Client: My target is a coil containing protein from unclassified Caudoviricetes: MNKDSNMKIEKMVELLFKSIPYSQHIEDLEFSTGDKVIEIIFNWRGARYSLRFVNGSFSCSELQNEMLVGTDASILIAHAMNRSHTISEINS

My starting design is an antibody Fv: VH: QVQLVQSGAEVKKPGSSVKVSCKASGGTFSHYAYIWVRQAPGQGLEWMGRIDLIFNEINYAQKFQGRVTITADKSTTTAYMELSSLRSEDTAVYYCARKDRTSKVSALTDWGQGTLVTVSS VL: DIQMTQSPSTLSASVGDRVTITCRASQSILNELAWYQQKPGKAPKLLIYKASKLYSGVPSRFSGSGSGTEFTLTISSLQPDDFATYYCQQSFQFTSTFGQGTKLEIK

A model of the two together, with the target as the first chain:
Amino acid sequence: MNKDSNMKIEKMVELLFKSIPYSQHIEDLEFSTGDKVIEIIFNWRGARYSLRFVNGSFSCSELQNEMLVGTDASILIAHAMNRSHTISEINS
Amino acid sequence: QVQLVQSGAEVKKPGSSVKVSCKASGGTFSHYAYIWVRQAPGQGLEWMGRIDLIFNEINYAQKFQGRVTITADKSTTTAYMELSSLRSEDTAVYYCARKDRTSKVSALTDWGQGTLVTVSS
Amino acid sequence: DIQMTQSPSTLSASVGDRVTITCRASQSILNELAWYQQKPGKAPKLLIYKASKLYSGVPSRFSGSGSGTEFTLTISSLQPDDFATYYCQQSFQFTSTFGQGTKLEIK
């Protein structure tokens, strides 16, 4: 992984997170990489997630439950919105 | 409190293998990555490899590729490191450590007491 | 693998001094850098994670800064208990690496 690749990853993450509701609640970002693997870990509204890009495919897991969410950004967003919806209903 | 307890010191001959255990307590065993680090006498820390129990993934430092095997047994909450084809240069204290993959503290928070492995002819 | 180079290799200082230890990465590791303290005969202890975040129970005289390729650990007022060897570690790659260490000796 070189400097230009890290900048592409940061830009991609920025664009992805802009589409997530309550994106201001994304915190505690962790980045790691291996051979053809990129992993981004973050807290979002009470849960910790791992977003992985493996051989060109996205997947997302909620780490406490070890639950695989999906394989593209729209599924990640839908899972995060479902989690947010539940939390909002409890707090409202 | 010590949450990672390692097996005792070992003396080995060149060409043999050693398997060091690391019994974990506290936390949920499967939420961690377990890391092996060694330190030769008077030398610095050397990262050897890890096993991530969330994704069941293993990574080795290139230097040890082909000689090190890292495993974990969830039923006994124990991580293992086996180093084969031992040489005198492998004389070191071997540490296990762990990183809670569900925690914002993205670093090695727990360390075992270390296991001295001596390789002598 | 990403190389981590610490400087200085050995540092002598007096109680009360402000000391700074640097760690340089061979390529950008963002802020995925931790600092550890190790005393003779003991396992290392975590001080700083994510380049700048103080781990629980670590005295506030310790601080970390930096991002990208250059990082520093600072002890604002050196105490006798701070005699130890200090290591940085990058965890940006799954195959992590440590710096070679900095031995801090009290004059």

How does it sit?

Consultant: The structures and outcomes here all come from computation, not measurement. Numbering is sequential along each chain. Heavy-chain F55 lies against target S50, R52, S61 and L63, while heavy-chain E57, K99 and R101 form salt bridges with target R52, E30 and E39, respectively. Light-chain F92 and F94 cover the target strand around T33, both hydrogen bonding to it backbone to backbone.

Client: Would a candidate with heavy-chain I54W and K104W outcompete the starting design?

Consultant: No, it is predicted to lose heavily. Heavy-chain I54 originally rests on target L63, and heavy-chain K104 on target D28. The candidate has no reliable placement; the tryptophans may be too bulky, but neither can be blamed individually.

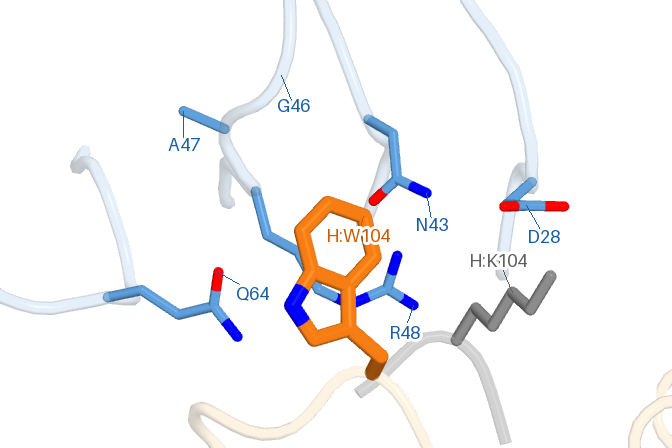
Heavy-chain K104W near target D28, R48 and Q64, with the old side chain gray, the new one orange and target residues blue. The close-ups each come from a single predicted structure, whose polar contacts are dashed; a bond that most other predictions lack is treated as absent in the text.

Client: Do heavy-chain T102D and light-chain Q27W improve binding?

Consultant: No, predicted binding declines. Heavy-chain T102 nestles against target L63 and Q64, with a backbone hydrogen bond to Q64; aspartate only grazes them. The light-chain tryptophan trades a hydrogen bond to target M1 for packing against N2 and K3. Placing a charge beside the target's leucine may be the cost.

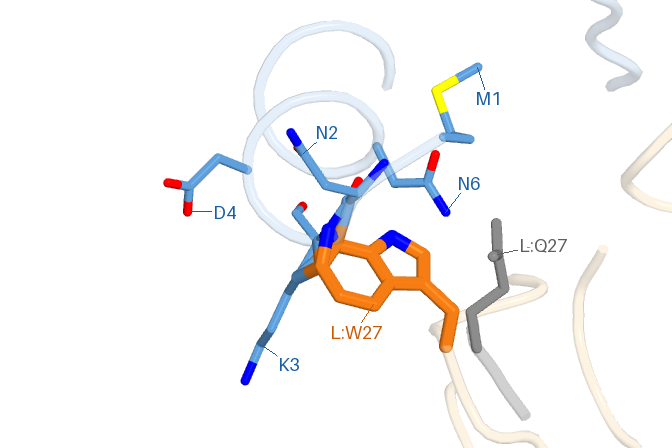
Light-chain Q27W near target M1, N2 and K3.

Client: Do heavy-chain K104R and light-chain S28Y tend to improve or spoil binding?

Consultant: Neither, by the predictions. Arginine keeps lysine's charge and its contact with target D28. Tyrosine reaches target E10 where serine has no steady partner, without evident benefit.

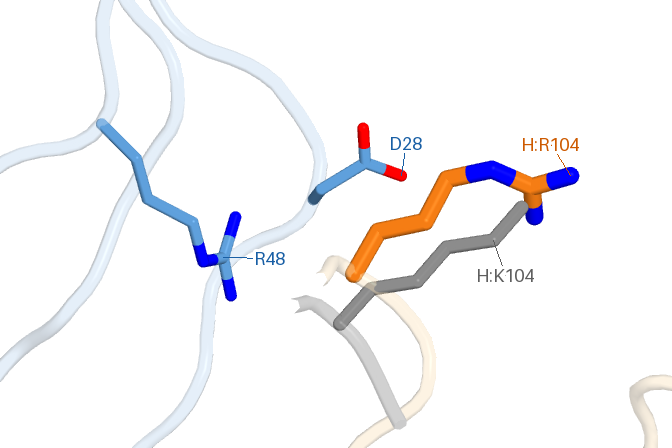
Heavy-chain K104R near target D28 and R48.

Client: Gain, loss or no change from heavy-chain S103P with light-chain F92Y?

Consultant: A large predicted loss, with no dependable pose. Heavy-chain S103 only brushes target R48, but proline could distort its loop. Light-chain F92 sits against target M1, F31 and T33, where an added hydroxyl may fit poorly.

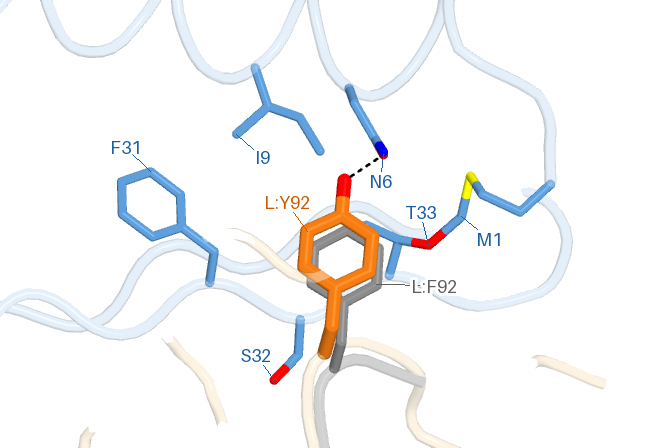
Light-chain F92Y near target M1, F31 and T33.

Client: Would heavy-chain F55W with R101K beat the current lead?

Consultant: Plausibly not; they are modelled as evenly matched. Tryptophan spreads further over the target than phenylalanine and hydrogen bonds to its E39 and S50, while lysine preserves the E39 salt bridge. The added contacts bring no net advantage, so the starting design stays.

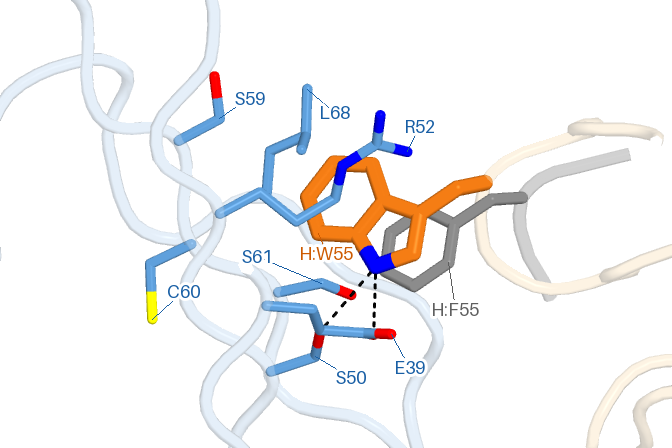
Heavy-chain F55W near target E39, S50, R52 and L68.

Client: Is binding better with heavy-chain R101L and T102W?

Consultant: No, it is expected to fall sharply, and no convincing complex emerges. Leucine cannot keep the salt bridge to target E39, and tryptophan may crowd target L63 and Q64, where the small threonine fits.

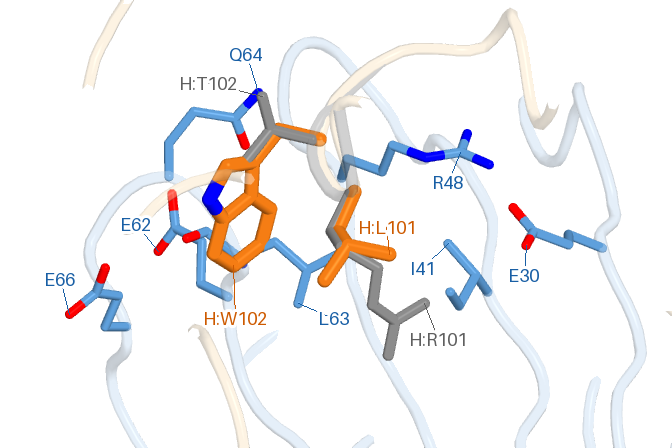
Heavy-chain R101L and T102W laid onto the earlier pose, near target E30, R48, L63 and Q64.

Client: Do heavy-chain F55P and R101D help or spoil binding?

Consultant: They are predicted to spoil it badly, leaving the placement uncertain. Proline removes the ring covering target S50, R52, S61 and L63, and aspartate probably repels target E39, the arginine's partner.

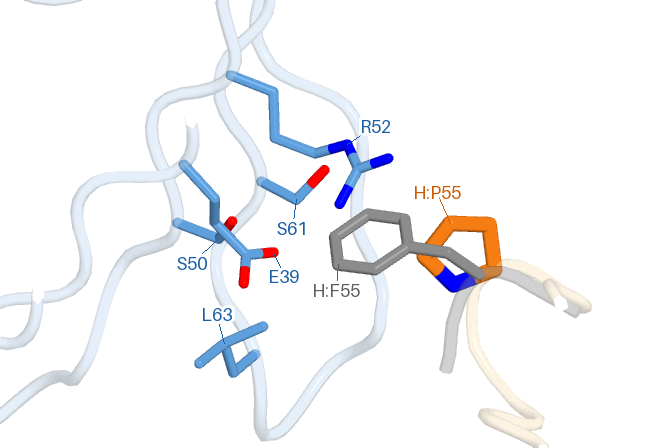
Heavy-chain F55P laid onto the earlier pose, near target S50, R52, S61 and L63.

Client: Gain, loss or no change from heavy-chain E57F with light-chain S28F?

Consultant: A large computed loss, without a trustworthy pose. Losing the glutamate's salt bridge to target R52 seems the likelier cause, since light-chain S28 has no steady contact and an earlier candidate tolerates tyrosine there.

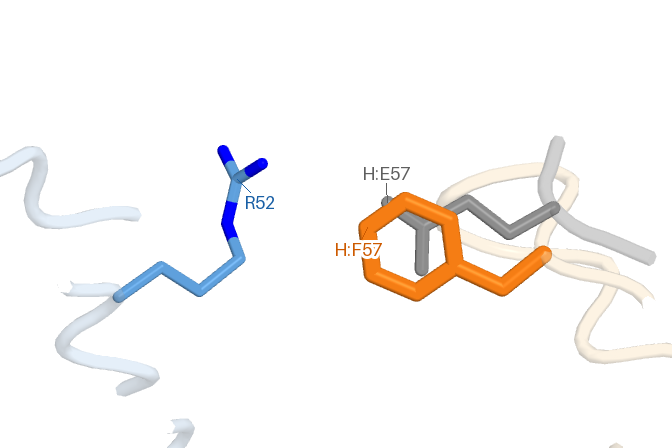
Heavy-chain E57F near target R52.

Client: Would light-chain L30D with F92V outcompete the current lead?

Consultant: No, it is predicted to lose by a wide margin, with no clear placement. Both original residues lean on target F31. Making one charged and shrinking the other plausibly strips that ring of its hydrophobic cover.

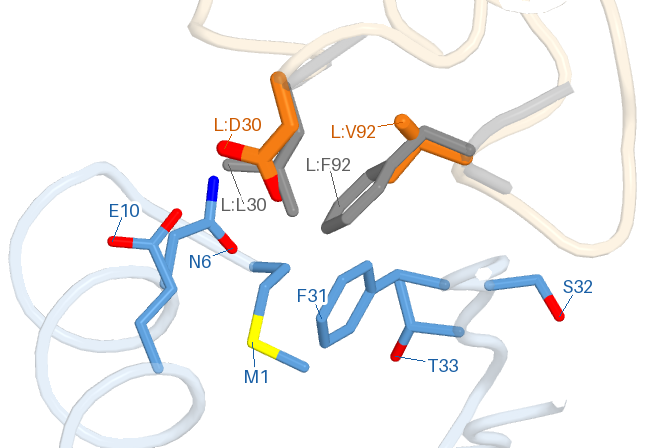
Light-chain L30D and F92V laid onto the earlier pose, near target E10, F31 and T33.

Client: Does binding improve with heavy-chain S103Q and light-chain E32R?

Consultant: No, modelled binding is on a par. Glutamine, like serine, just skims target R48. Arginine keeps the glutamate's hydrogen bond to the target F31 backbone, adds one to target S32 and forms a salt bridge with target E30. However, heavy-chain K99 loses its own bridge to that residue, so the effects may cancel.

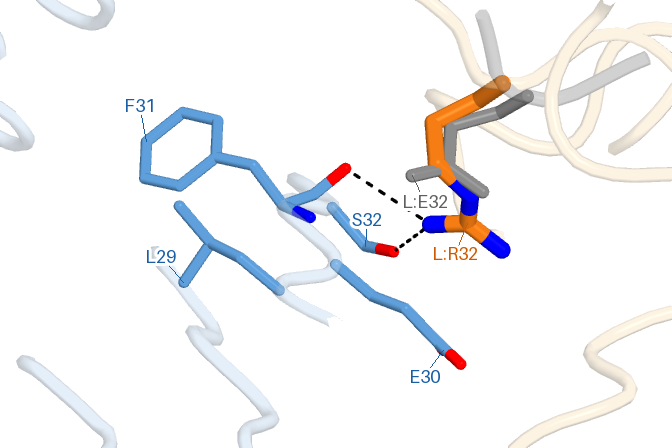
Light-chain E32R near target E30, F31 and S32.

Client: Do heavy-chain R101M and light-chain F92Y tend to improve binding or spoil it?

Consultant: They spoil it severely in the predictions, and no reliable pose remains. Methionine gives up the salt bridge to target E39, and tyrosine adds a hydroxyl near target F31. Both candidates carrying that tyrosine fare badly, which casts suspicion on it without isolating it.

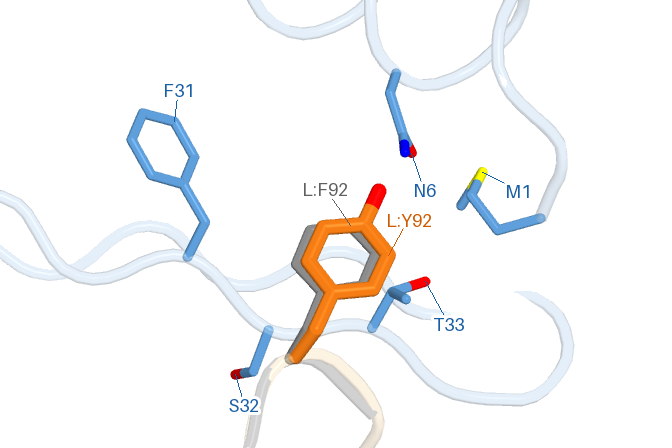
Light-chain F92Y laid onto the earlier pose, near target M1, F31 and T33.

Client: Gain, loss or no change from heavy-chain S30A and R101L?

Consultant: A predicted gain, and both substitutions enter the current lead. Alanine drops serine's hydrogen bond to target E66. Leucine, only brushing target R48 and L63, loses the E39 bridge but removes a positive charge near target R52. Elsewhere, light-chain S28 gains a hydrogen bond to target N6, and light-chain L30 meets target I9. A shift toward that helix may help, though the local contacts do not readily explain the gain.

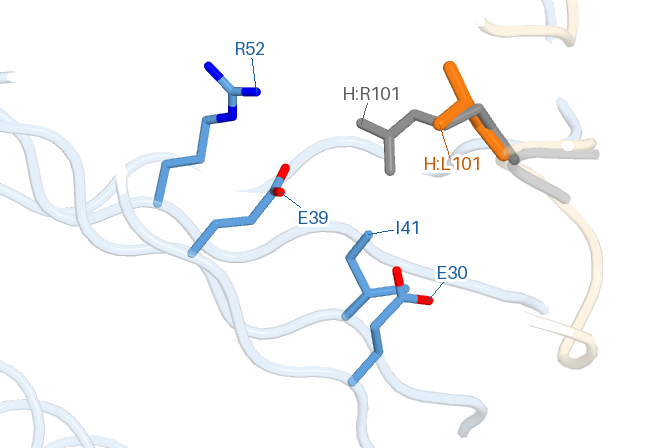
Heavy-chain R101L near target E39, I41 and R52.

Client: Would heavy-chain K99D with light-chain S91E outcompete this new lead?

Consultant: No, it is expected to lose badly, and its placement is unresolved. Aspartate replaces the lysine paired with target E30, probably turning attraction into repulsion. Glutamate adds more negative charge where serine lightly touches target F31 and S32.

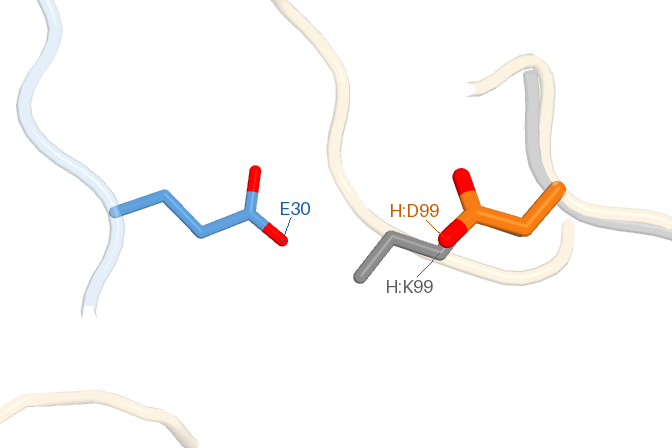
Heavy-chain K99D laid onto the earlier pose, near target E30.

Client: Is binding improved by heavy-chain K99Q and light-chain E32I?

Consultant: No, predicted binding drops steeply, with no credible pose. Neutral glutamine cannot keep the salt bridge to target E30, and isoleucine's side chain cannot hydrogen bond to the target F31 backbone. Either loss could matter.

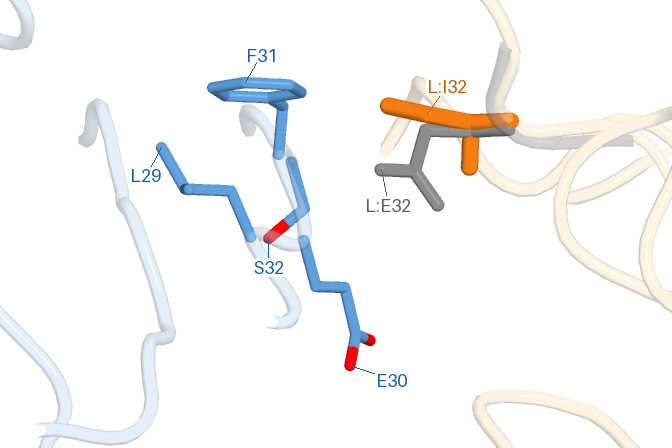
Light-chain E32I laid onto the earlier pose, near target E30 and F31.

Client: Do heavy-chain L101R and light-chain Q27Y improve or spoil binding?

Consultant: They are predicted to improve it, and this candidate becomes the current lead. Arginine regains the salt bridge to target E39, despite sitting near target R52. Tyrosine gives up glutamine's contact with target N2 and finds no steady partner. Light-chain E32 also no longer sits close to the like-charged target E30. Better charge pairing may contribute, but neither substitution is tested alone.

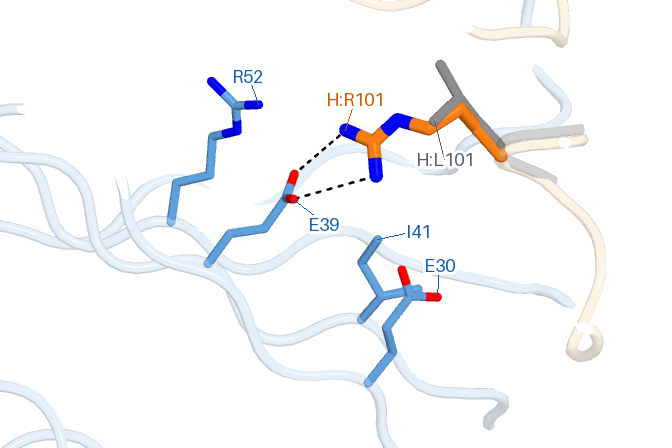
Heavy-chain L101R near target E39, I41 and R52.

Client: Gain, loss or no change from heavy-chain A30S with light-chain Q93E?

Consultant: A large predicted loss, with no dependable placement, so neither is kept. The alanine has no steady contact and the glutamine only grazes target T33, so contacts explain little. Another negative charge may be unwelcome near this acidic surface.

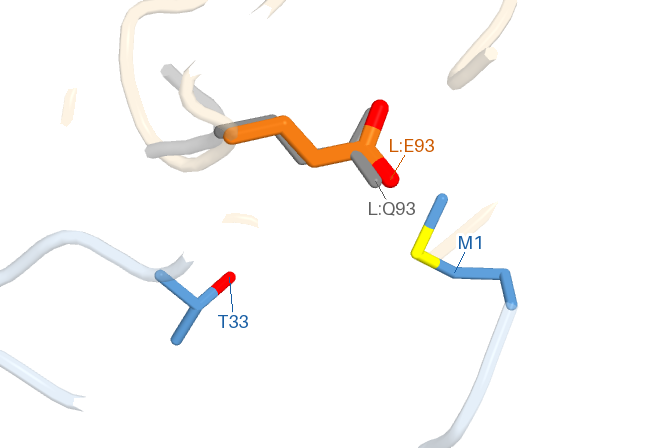
Light-chain Q93E laid onto the earlier pose, near target M1 and T33.

Client: Which design is best overall?

Consultant: The one carrying heavy-chain S30A and light-chain Q27Y, with heavy-chain R101 restored: VH: QVQLVQSGAEVKKPGSSVKVSCKASGGTFAHYAYIWVRQAPGQGLEWMGRIDLIFNEINYAQKFQGRVTITADKSTTTAYMELSSLRSEDTAVYYCARKDRTSKVSALTDWGQGTLVTVSS VL: DIQMTQSPSTLSASVGDRVTITCRASYSILNELAWYQQKPGKAPKLLIYKASKLYSGVPSRFSGSGSGTEFTLTISSLQPDDFATYYCQQSFQFTSTFGQGTKLEIK

It is predicted to bind far better than the start, with a confidently modelled interface. Neither changed residue steadily touches the target, so their effect may be indirect.

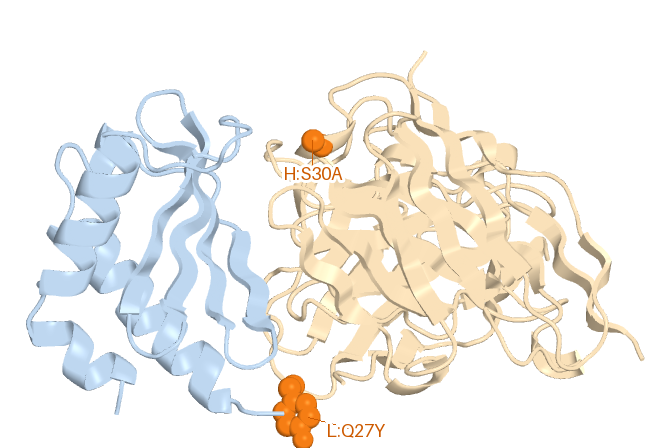
The final complex, with the target pale blue, the binder pale orange, and heavy-chain S30A and light-chain Q27Y as orange spheres.

Client: So what does this target want from a binder?

Consultant: The predictions favor an aromatic ring at heavy-chain 55, over target S50, R52 and S61. On the light chain, they favor phenylalanines at 92 and 94 along the strand around target T33, hydrophobic L30 against target I9 and F31, and a residue at 32 that can hydrogen bond to that strand.

They also favor complementary charges: heavy-chain E57 for target R52, and heavy-chain K99 for target E30. Heavy-chain 101 suits a positive side chain facing target E39, though leucine does well alongside heavy-chain S30A. Keep that alanine, light-chain Y27 and the small, neutral heavy-chain T102.

Since the substitutions come in pairs, individual warnings are tentative. The predictions disfavor new acids near target E30, F31 and E39, replacing light-chain F92, and tryptophan at heavy-chain 54, 102 or 104.